The target is a DUF4468 domain-containing protein from Bacteroidaceae.

Target sequence: MRTKFLILSFFFCLIAYSQDKGYKMGLWGAYDQHPVVTMNKQTTDGLKYVESSRFISTVKNSSLNDDTKFVPQLGMSITQDSDSVYFDLNVYVNTVDASSVYIYKDSPILIKLSDGEILRLYCNKDVKDNIGTVFSATYNIIRYSVIANYRITPKDILKFKKGITKIRLEVNAEKCDMEFKKYKKDELGQFLLSAYSFVSQELNKQTDFEEGF

Starting minibinder: MLSKKEIAKKIIKYFGEEKGYEVLSVTPEDIKLKQKHLAIFNMVFKKNGKINHAEVIYDAKKDKSVLVEYLR

Modelled complex:
Amino acid sequence: MRTKFLILSFFFCLIAYSQDKGYKMGLWGAYDQHPVVTMNKQTTDGLKYVESSRFISTVKNSSLNDDTKFVPQLGMSITQDSDSVYFDLNVYVNTVDASSVYIYKDSPILIKLSDGEILRLYCNKDVKDNIGTVFSATYNIIRYSVIANYRITPKDILKFKKGITKIRLEVNAEKCDMEFKKYKKDELGQFLLSAYSFVSQELNKQTDFEEGF
Amino acid sequence: MLSKKEIAKKIIKYFGEEKGYEVLSVTPEDIKLKQKHLAIFNMVFKKNGKINHAEVIYDAKKDKSVLVEYLR
Repeated sequence: MRTKFLILSFFFCLIAYSQDKGYKMGLWGAYDQHPVVTMNKQTTDGLKYVESSRFISTVKNSSLNDDTKFVPQLGMSITQDSDSVYFDLNVYVNTVDASSVYIYKDSPILIKLSDGEILRLYCNKDVKDNIGTVFSATYNIIRYSVIANYRITPKDILKFKKGITKIRLEVNAEKCDMEFKKYKKDELGQFLLSAYSFVSQELNKQTDFEEGF
Repeated sequence: MLSKKEIAKKIIKYFGEEKGYEVLSVTPEDIKLKQKHLAIFNMVFKKNGKINHAEVIYDAKKDKSVLVEYLR
């Protein structure tokens, strides 16, 4: 080890130390992504709904199939309908290289765990965007995007502690694959477990506050 | 062309040092653009005690970073 190498390592440690309390973010986003609660509301149907931020796939953590027009970003939500509580995997999908994005009701998502177990979940309704949103007028970029929801049980969510190696979903009737690098296989699973915990805790706080009102 | 790591450092320097943002993370998006000299990054930053998320387009022909929007 040379003195120059030790000095560079010291700089890296100082940058990491100066980050905000309880928030692990780095220069490259190579440090842990942590979910936060991004929405806590009552739906138009009167249901209580809590949603997390989404995990962002990067070239450092995953590989996409060859002609990938779509990059999924995954989060978690909890819904309370009277006495019933259910969870959805929220999958944001967008494109700038097509004129629409759609996922049909009952379209599958496959989630491969590190032990080889495969979870199969189904999209709960048709979602489509054929209008688009101006992403950049300067560069003439239009973005088409949807959020698809896949019902998932707590039993299956807890399996994410094993690590997630691959995801496959159908978008525009095409396979959309995201395969994690072996040394990164735990990142999405840990993110979704934390998201599950945070949305559940947030819902319970709201329920406790409203108790007896 | 600069690597995505080098571009991320430029984005952090520009928004952190020149624009005064408290930048927490810059991460490349894996979405492909028709214009091959453009790349999209997600920037997480703190402003007024709140965590914010924006997208940044880097233009390699102009060596410029453009803030596009605060994201959901």

All structures and outcomes here are computed predictions, untested by experiment.

The first mutant puts leucine in place of the binder's His53, which grazes target Ile56, and alanine in place of Val68, which rests on target Phe135. The pair is predicted to be helpful, and this mutant becomes the parent. Leu53 meets target Thr38, Ala68 keeps Phe135, and binder Glu69 gains a backbone-to-backbone hydrogen bond with Phe135. A smaller side chain may let the strands approach, though neither mutation is tested alone.

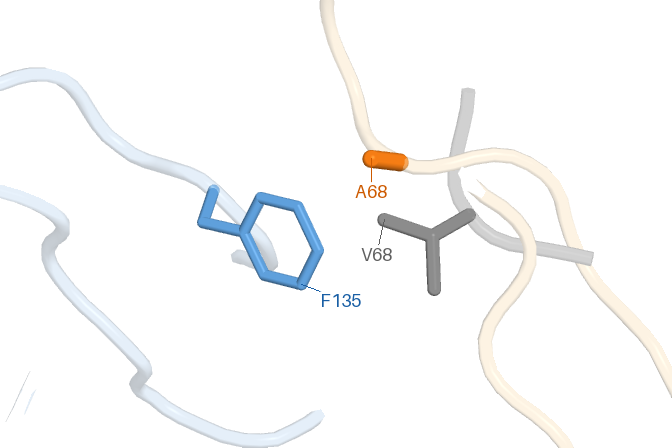
Alanine (orange) in place of Val68 (gray), with target Phe135 (blue). These views use one predicted model apiece and draw its polar contacts as dashes; the text follows the consensus of the predictions, so the two can differ.

In a binder loop, leucine goes in place of Asp30, which touches target Leu64, and glutamine in place of Ile31, which lies against target Val71, Thr95 and Val96. These mutations are predicted to be helpful and are carried forward. In a shifted pose, Leu30 contacts the target's Thr58, Val59, Lys60 and Val71, while Gln31 hydrogen-bonds to its Asn94 and Arg143. The loop seems to match its surroundings better with a nonpolar residue followed by a polar one.

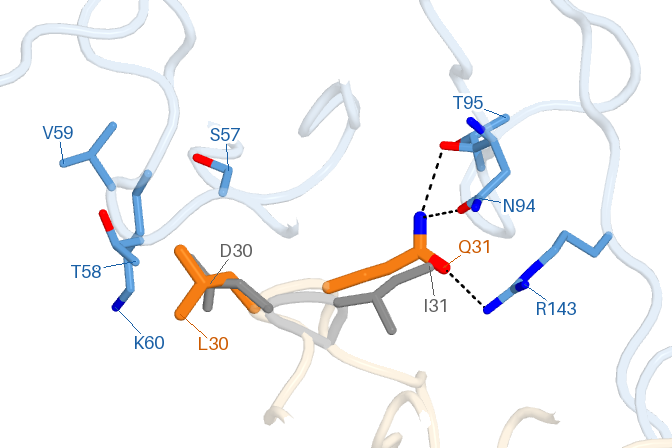
Leucine and glutamine in place of Asp30 and Ile31, with target Thr58, Val59, Lys60, Asn94 and Arg143.

Next come lysine in place of Tyr14, which has no stable target contact, and valine in place of Tyr70, which leans on target Phe135. The combination is predicted to be harmful, so the parent stays. Neither new residue holds a contact, and the binder shifts. Losing an aromatic partner for Phe135 may contribute.

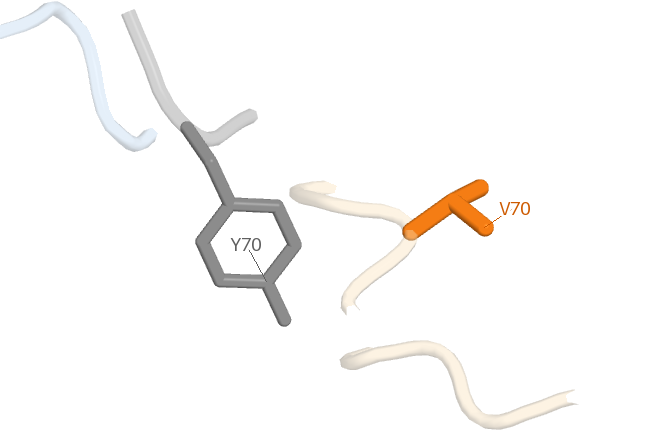
Valine in place of Tyr70, with the parent overlaid on the new pose.

Glutamate in place of Asn48 and isoleucine in place of Leu67 alter two binder residues with no lasting target contact. This mutant is predicted to be harmful and is dropped. The replacements make no contact either, yet the pose moves and binder Leu30 trades target Lys60 and Val71 for Ser62 and Leu64. The mutated sites offer no direct explanation.

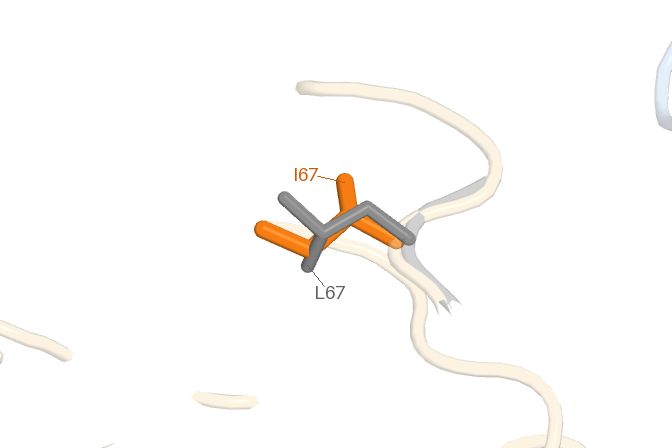
Isoleucine in place of Leu67, with the parent overlaid on the new pose.

Another mutant carries leucine in place of Gln35, which touches target Tyr139 and hydrogen-bonds to its backbone, and glutamine in place of Lys46, which has no stable partner. It is predicted to be very harmful, and the parent stands. Neither new side chain engages the target, and the binder shifts. Leucine's side chain cannot form the hydrogen bond, which may be part of the cost.

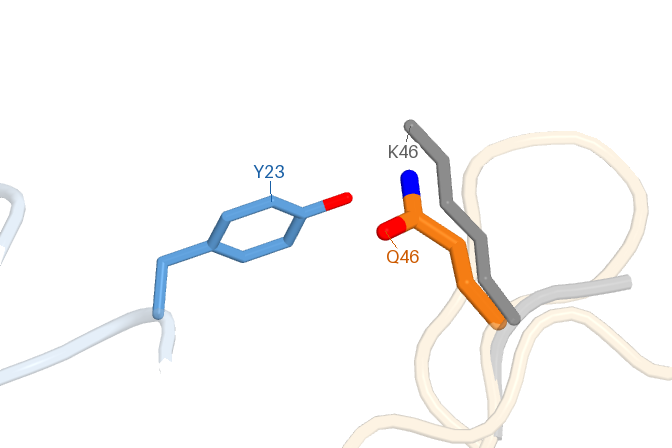
Glutamine in place of Lys46, with target Tyr23 and the parent overlaid on the new pose.

Serine goes in place of Glu29, which contacts target Ile56 and forms a salt bridge with Arg143, and isoleucine in place of Val66, which brushes target Tyr139. Together they are predicted to be helpful, making a new parent with a different pose. Ser29 only skims target Val59, while Ile66 sits against target Thr138 and Tyr139. The extra carbon may improve packing, and binder Glu55 and Glu69 pair with Arg143 in this pose, perhaps making Glu29 dispensable.

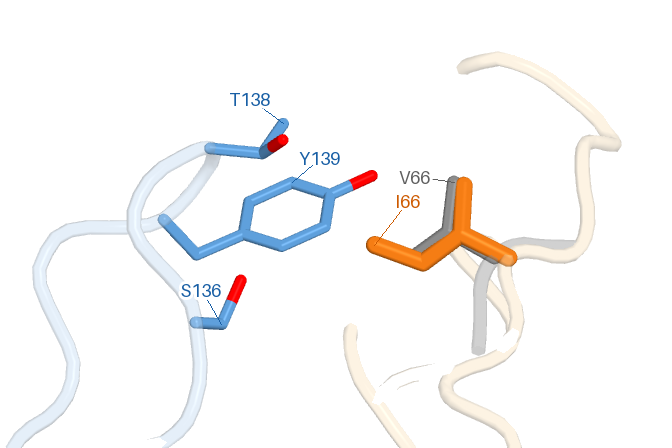
Isoleucine in place of Val66, with target Ser136, Thr138 and Tyr139 and the former parent overlaid on the new pose.

Aspartate in place of Leu30 comes with glycine in place of Asp59. Leu30 nestles among target Ser57, Thr58, Val59, Leu64 and Val71, and Asp59 hydrogen-bonds to target Tyr139. The change is predicted to be very harmful and is discarded. No reliable binding arrangement emerges, so new contacts cannot be read. A charge in a largely nonpolar pocket and a missing hydrogen bond are both plausible causes.

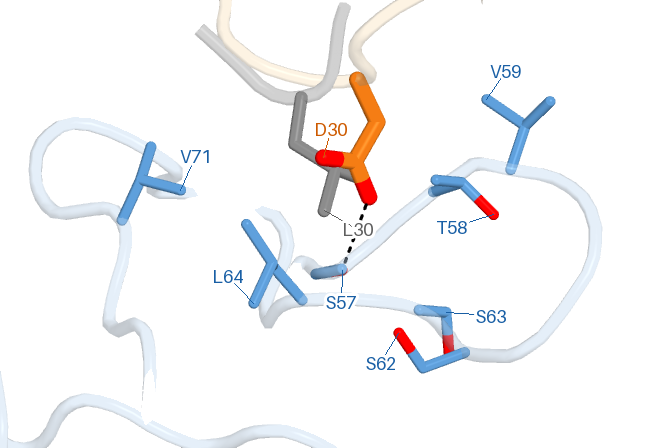
Aspartate in place of Leu30, with target Ser57, Thr58, Val59, Leu64 and Val71.

The next mutant has leucine in place of Asn42, which grazes target Thr58, and phenylalanine in place of Glu55, which touches target Phe135 and pairs with Arg143. Predicted to be harmful, it does not replace the parent. Leu42 only brushes target Ile56 and Thr58, and Phe55 retains Phe135 as the pose shifts. The added nonpolar surface probably fails to repay the lost salt bridge.

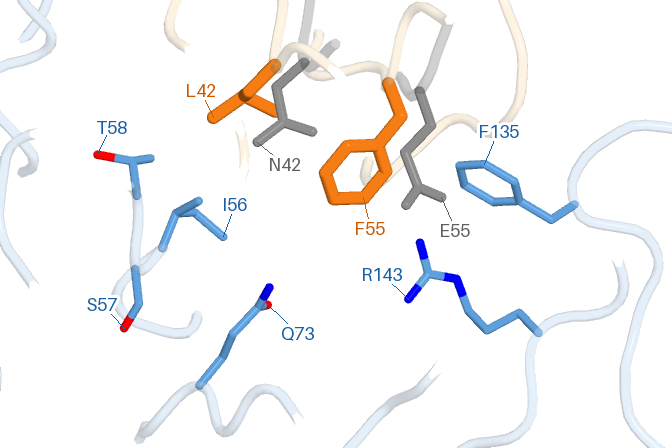
Leucine and phenylalanine in place of Asn42 and Glu55, with target Ile56, Thr58, Phe135 and Arg143.

Glutamate is tried in place of Thr27, which rests on target Lys60, along with aspartate in place of Glu69, a partner of target Phe135 and Arg143. The pair is predicted to be harmless but no improvement, so the parent remains. Glu27 adds a salt bridge to Lys60, and Asp69 keeps both contacts. Either acid seems to serve at position 69, while the new bridge may gain little because water competes for its charges.

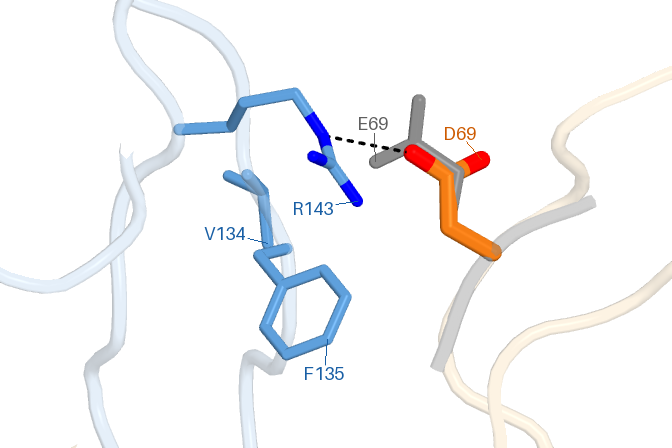
Aspartate in place of Glu69, with target Val134, Phe135 and Arg143.

Valine goes in place of Leu24, now without a stable contact, and tyrosine in place of Arg72, which just reaches target Ile56. These mutations are predicted to be harmful and are left behind. In a shifted pose, Val24 meets target Tyr31, while Tyr72 touches target Ser53 and hydrogen-bonds to the backbone of target Arg54. These added contacts do not explain the decline.

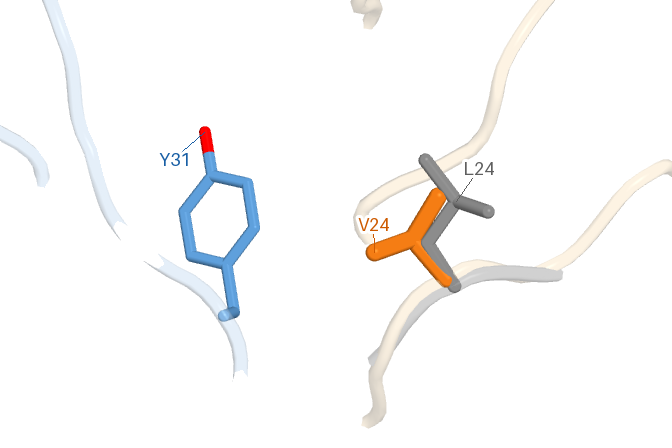
Valine in place of Leu24, with target Tyr31 and the parent overlaid on the new pose.

Leucine in place of Ile57, which spans target Phe135 and Tyr139, accompanies isoleucine in place of Leu71, which holds no contact. This exchange of isomers is predicted to be very harmful and is not kept. Leu57 retains Tyr139 but loses Phe135, and Ile71 merely skims target Thr133 and Val134. Isoleucine's branching near the backbone may be what lets position 57 fit both rings.

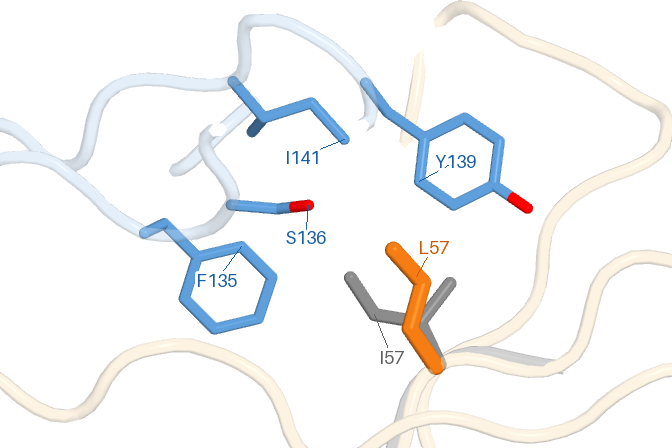
Leucine in place of Ile57, with target Phe135, Ser136, Tyr139 and Ile141.

Then come arginine in place of Ile51, which lacks a target partner, and leucine in place of Ala68, which sits on target Phe135. The parent is retained, as the mutant is predicted to be very harmful. Arg51 reaches target Tyr23 and Leu68 still touches Phe135, but binder Glu69 loses its salt bridge to target Arg143. Bulk at position 68 may displace its neighbor.

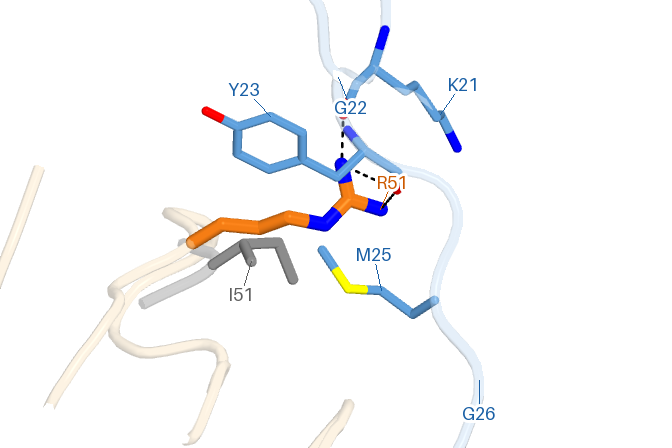
Arginine in place of Ile51, with target Lys21, Tyr23 and Met25.

Phenylalanine goes in place of Leu33, which contacts target Val96 and Ile141, and glutamine in place of Leu53, now against target Trp28 and Ile56. The result is predicted to be harmful and is set aside. Phe33 adds target Phe135, but Gln53 keeps only Ile56, and binder Val44 also leaves Trp28 as the pose shifts. A polar side chain probably suits that hydrophobic patch less well.

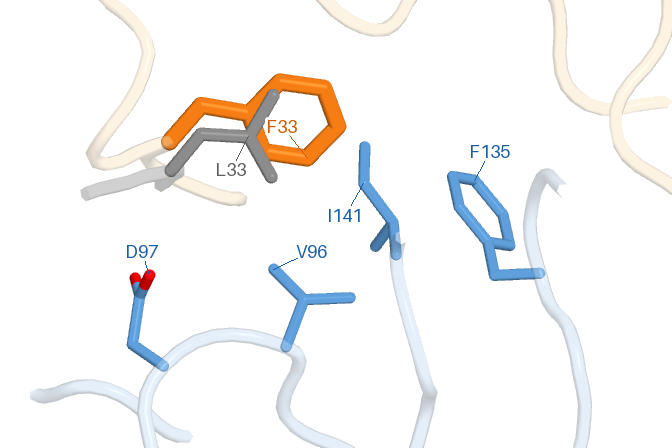
Phenylalanine in place of Leu33, with target Val96, Asp97, Phe135 and Ile141.

Arginine in place of Lys34, whose backbone hydrogen-bonds to target Asp97, is combined with phenylalanine in place of Ala68, beside target Phe135. This mutant is predicted to be very harmful, leaving the parent unchanged. Arg34 trades the hydrogen bond for a salt bridge with Asp97, but the binder shifts and Phe68 finds no stable contact. The ring is likely too large for the space.

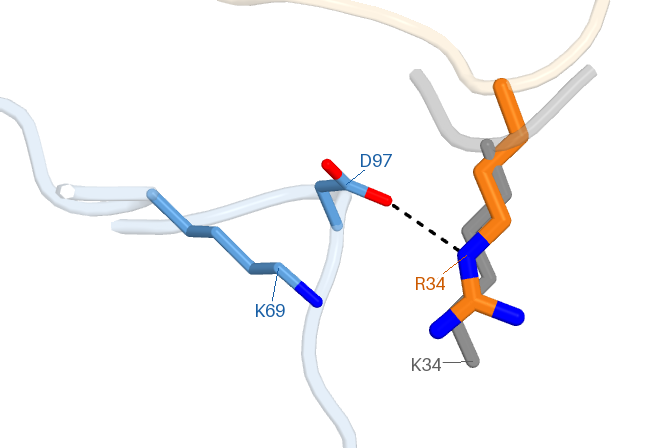
Arginine in place of Lys34, with target Lys69 and Asp97.

Tryptophan goes in place of Gln35, which now only brushes target Tyr139 and Ile141, and valine in place of Ala68, against target Phe135. The pair is predicted to be harmful and is not adopted. Trp35 lies on Ile141 and Val68 keeps Phe135, while binder Lys34 loses its packing against target Asp97. Either mutation could be responsible, though the outcome fits a preference for a small residue at position 68.

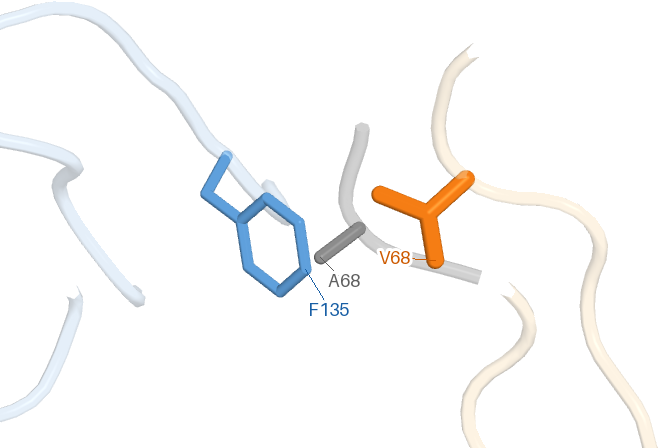
Valine in place of Ala68, with target Phe135.

The best design carries Ser29, Leu30, Gln31, Leu53, Ile66 and Ala68. It is predicted to be far better than the start, with a confidently modelled interface.

Final sequence: MLSKKEIAKKIIKYFGEEKGYEVLSVTPSLQKLKQKHLAIFNMVFKKNGKINLAEVIYDAKKDKSILAEYLR

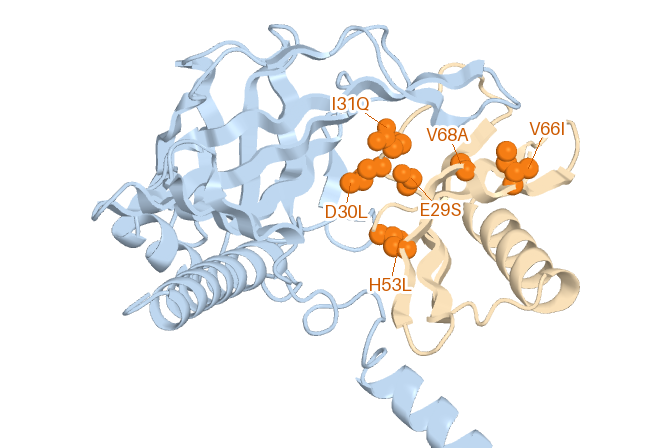
The final complex, with the target pale blue, the binder pale orange and the mutated side chains as orange spheres.

The predictions favor a binder sheet fitted closely to target Phe135 and Tyr139, with isoleucines at binder positions 40, 57 and 66, alanine at 68, and Asp59 hydrogen-bonding to the tyrosine. They favor acids at binder positions 55 and 69 for target Arg143, and nonpolar residues at 44 and 53 for target Trp28. In the binder loop, Leu30 fills the pocket around target Val59 and Val71, Gln31 hydrogen-bonds to target Asn94, and Leu33 covers target Val96 and Ile141.

Because the mutations come in pairs, each single-position preference is an inference. With that caution, the predictions argue against bulk at binder position 68, leucine at 57, aspartate at 30, glutamine at 53, and giving up Gln35, Glu55 or Asp59. Extra contacts at the edges appear to matter less than preserving this fit.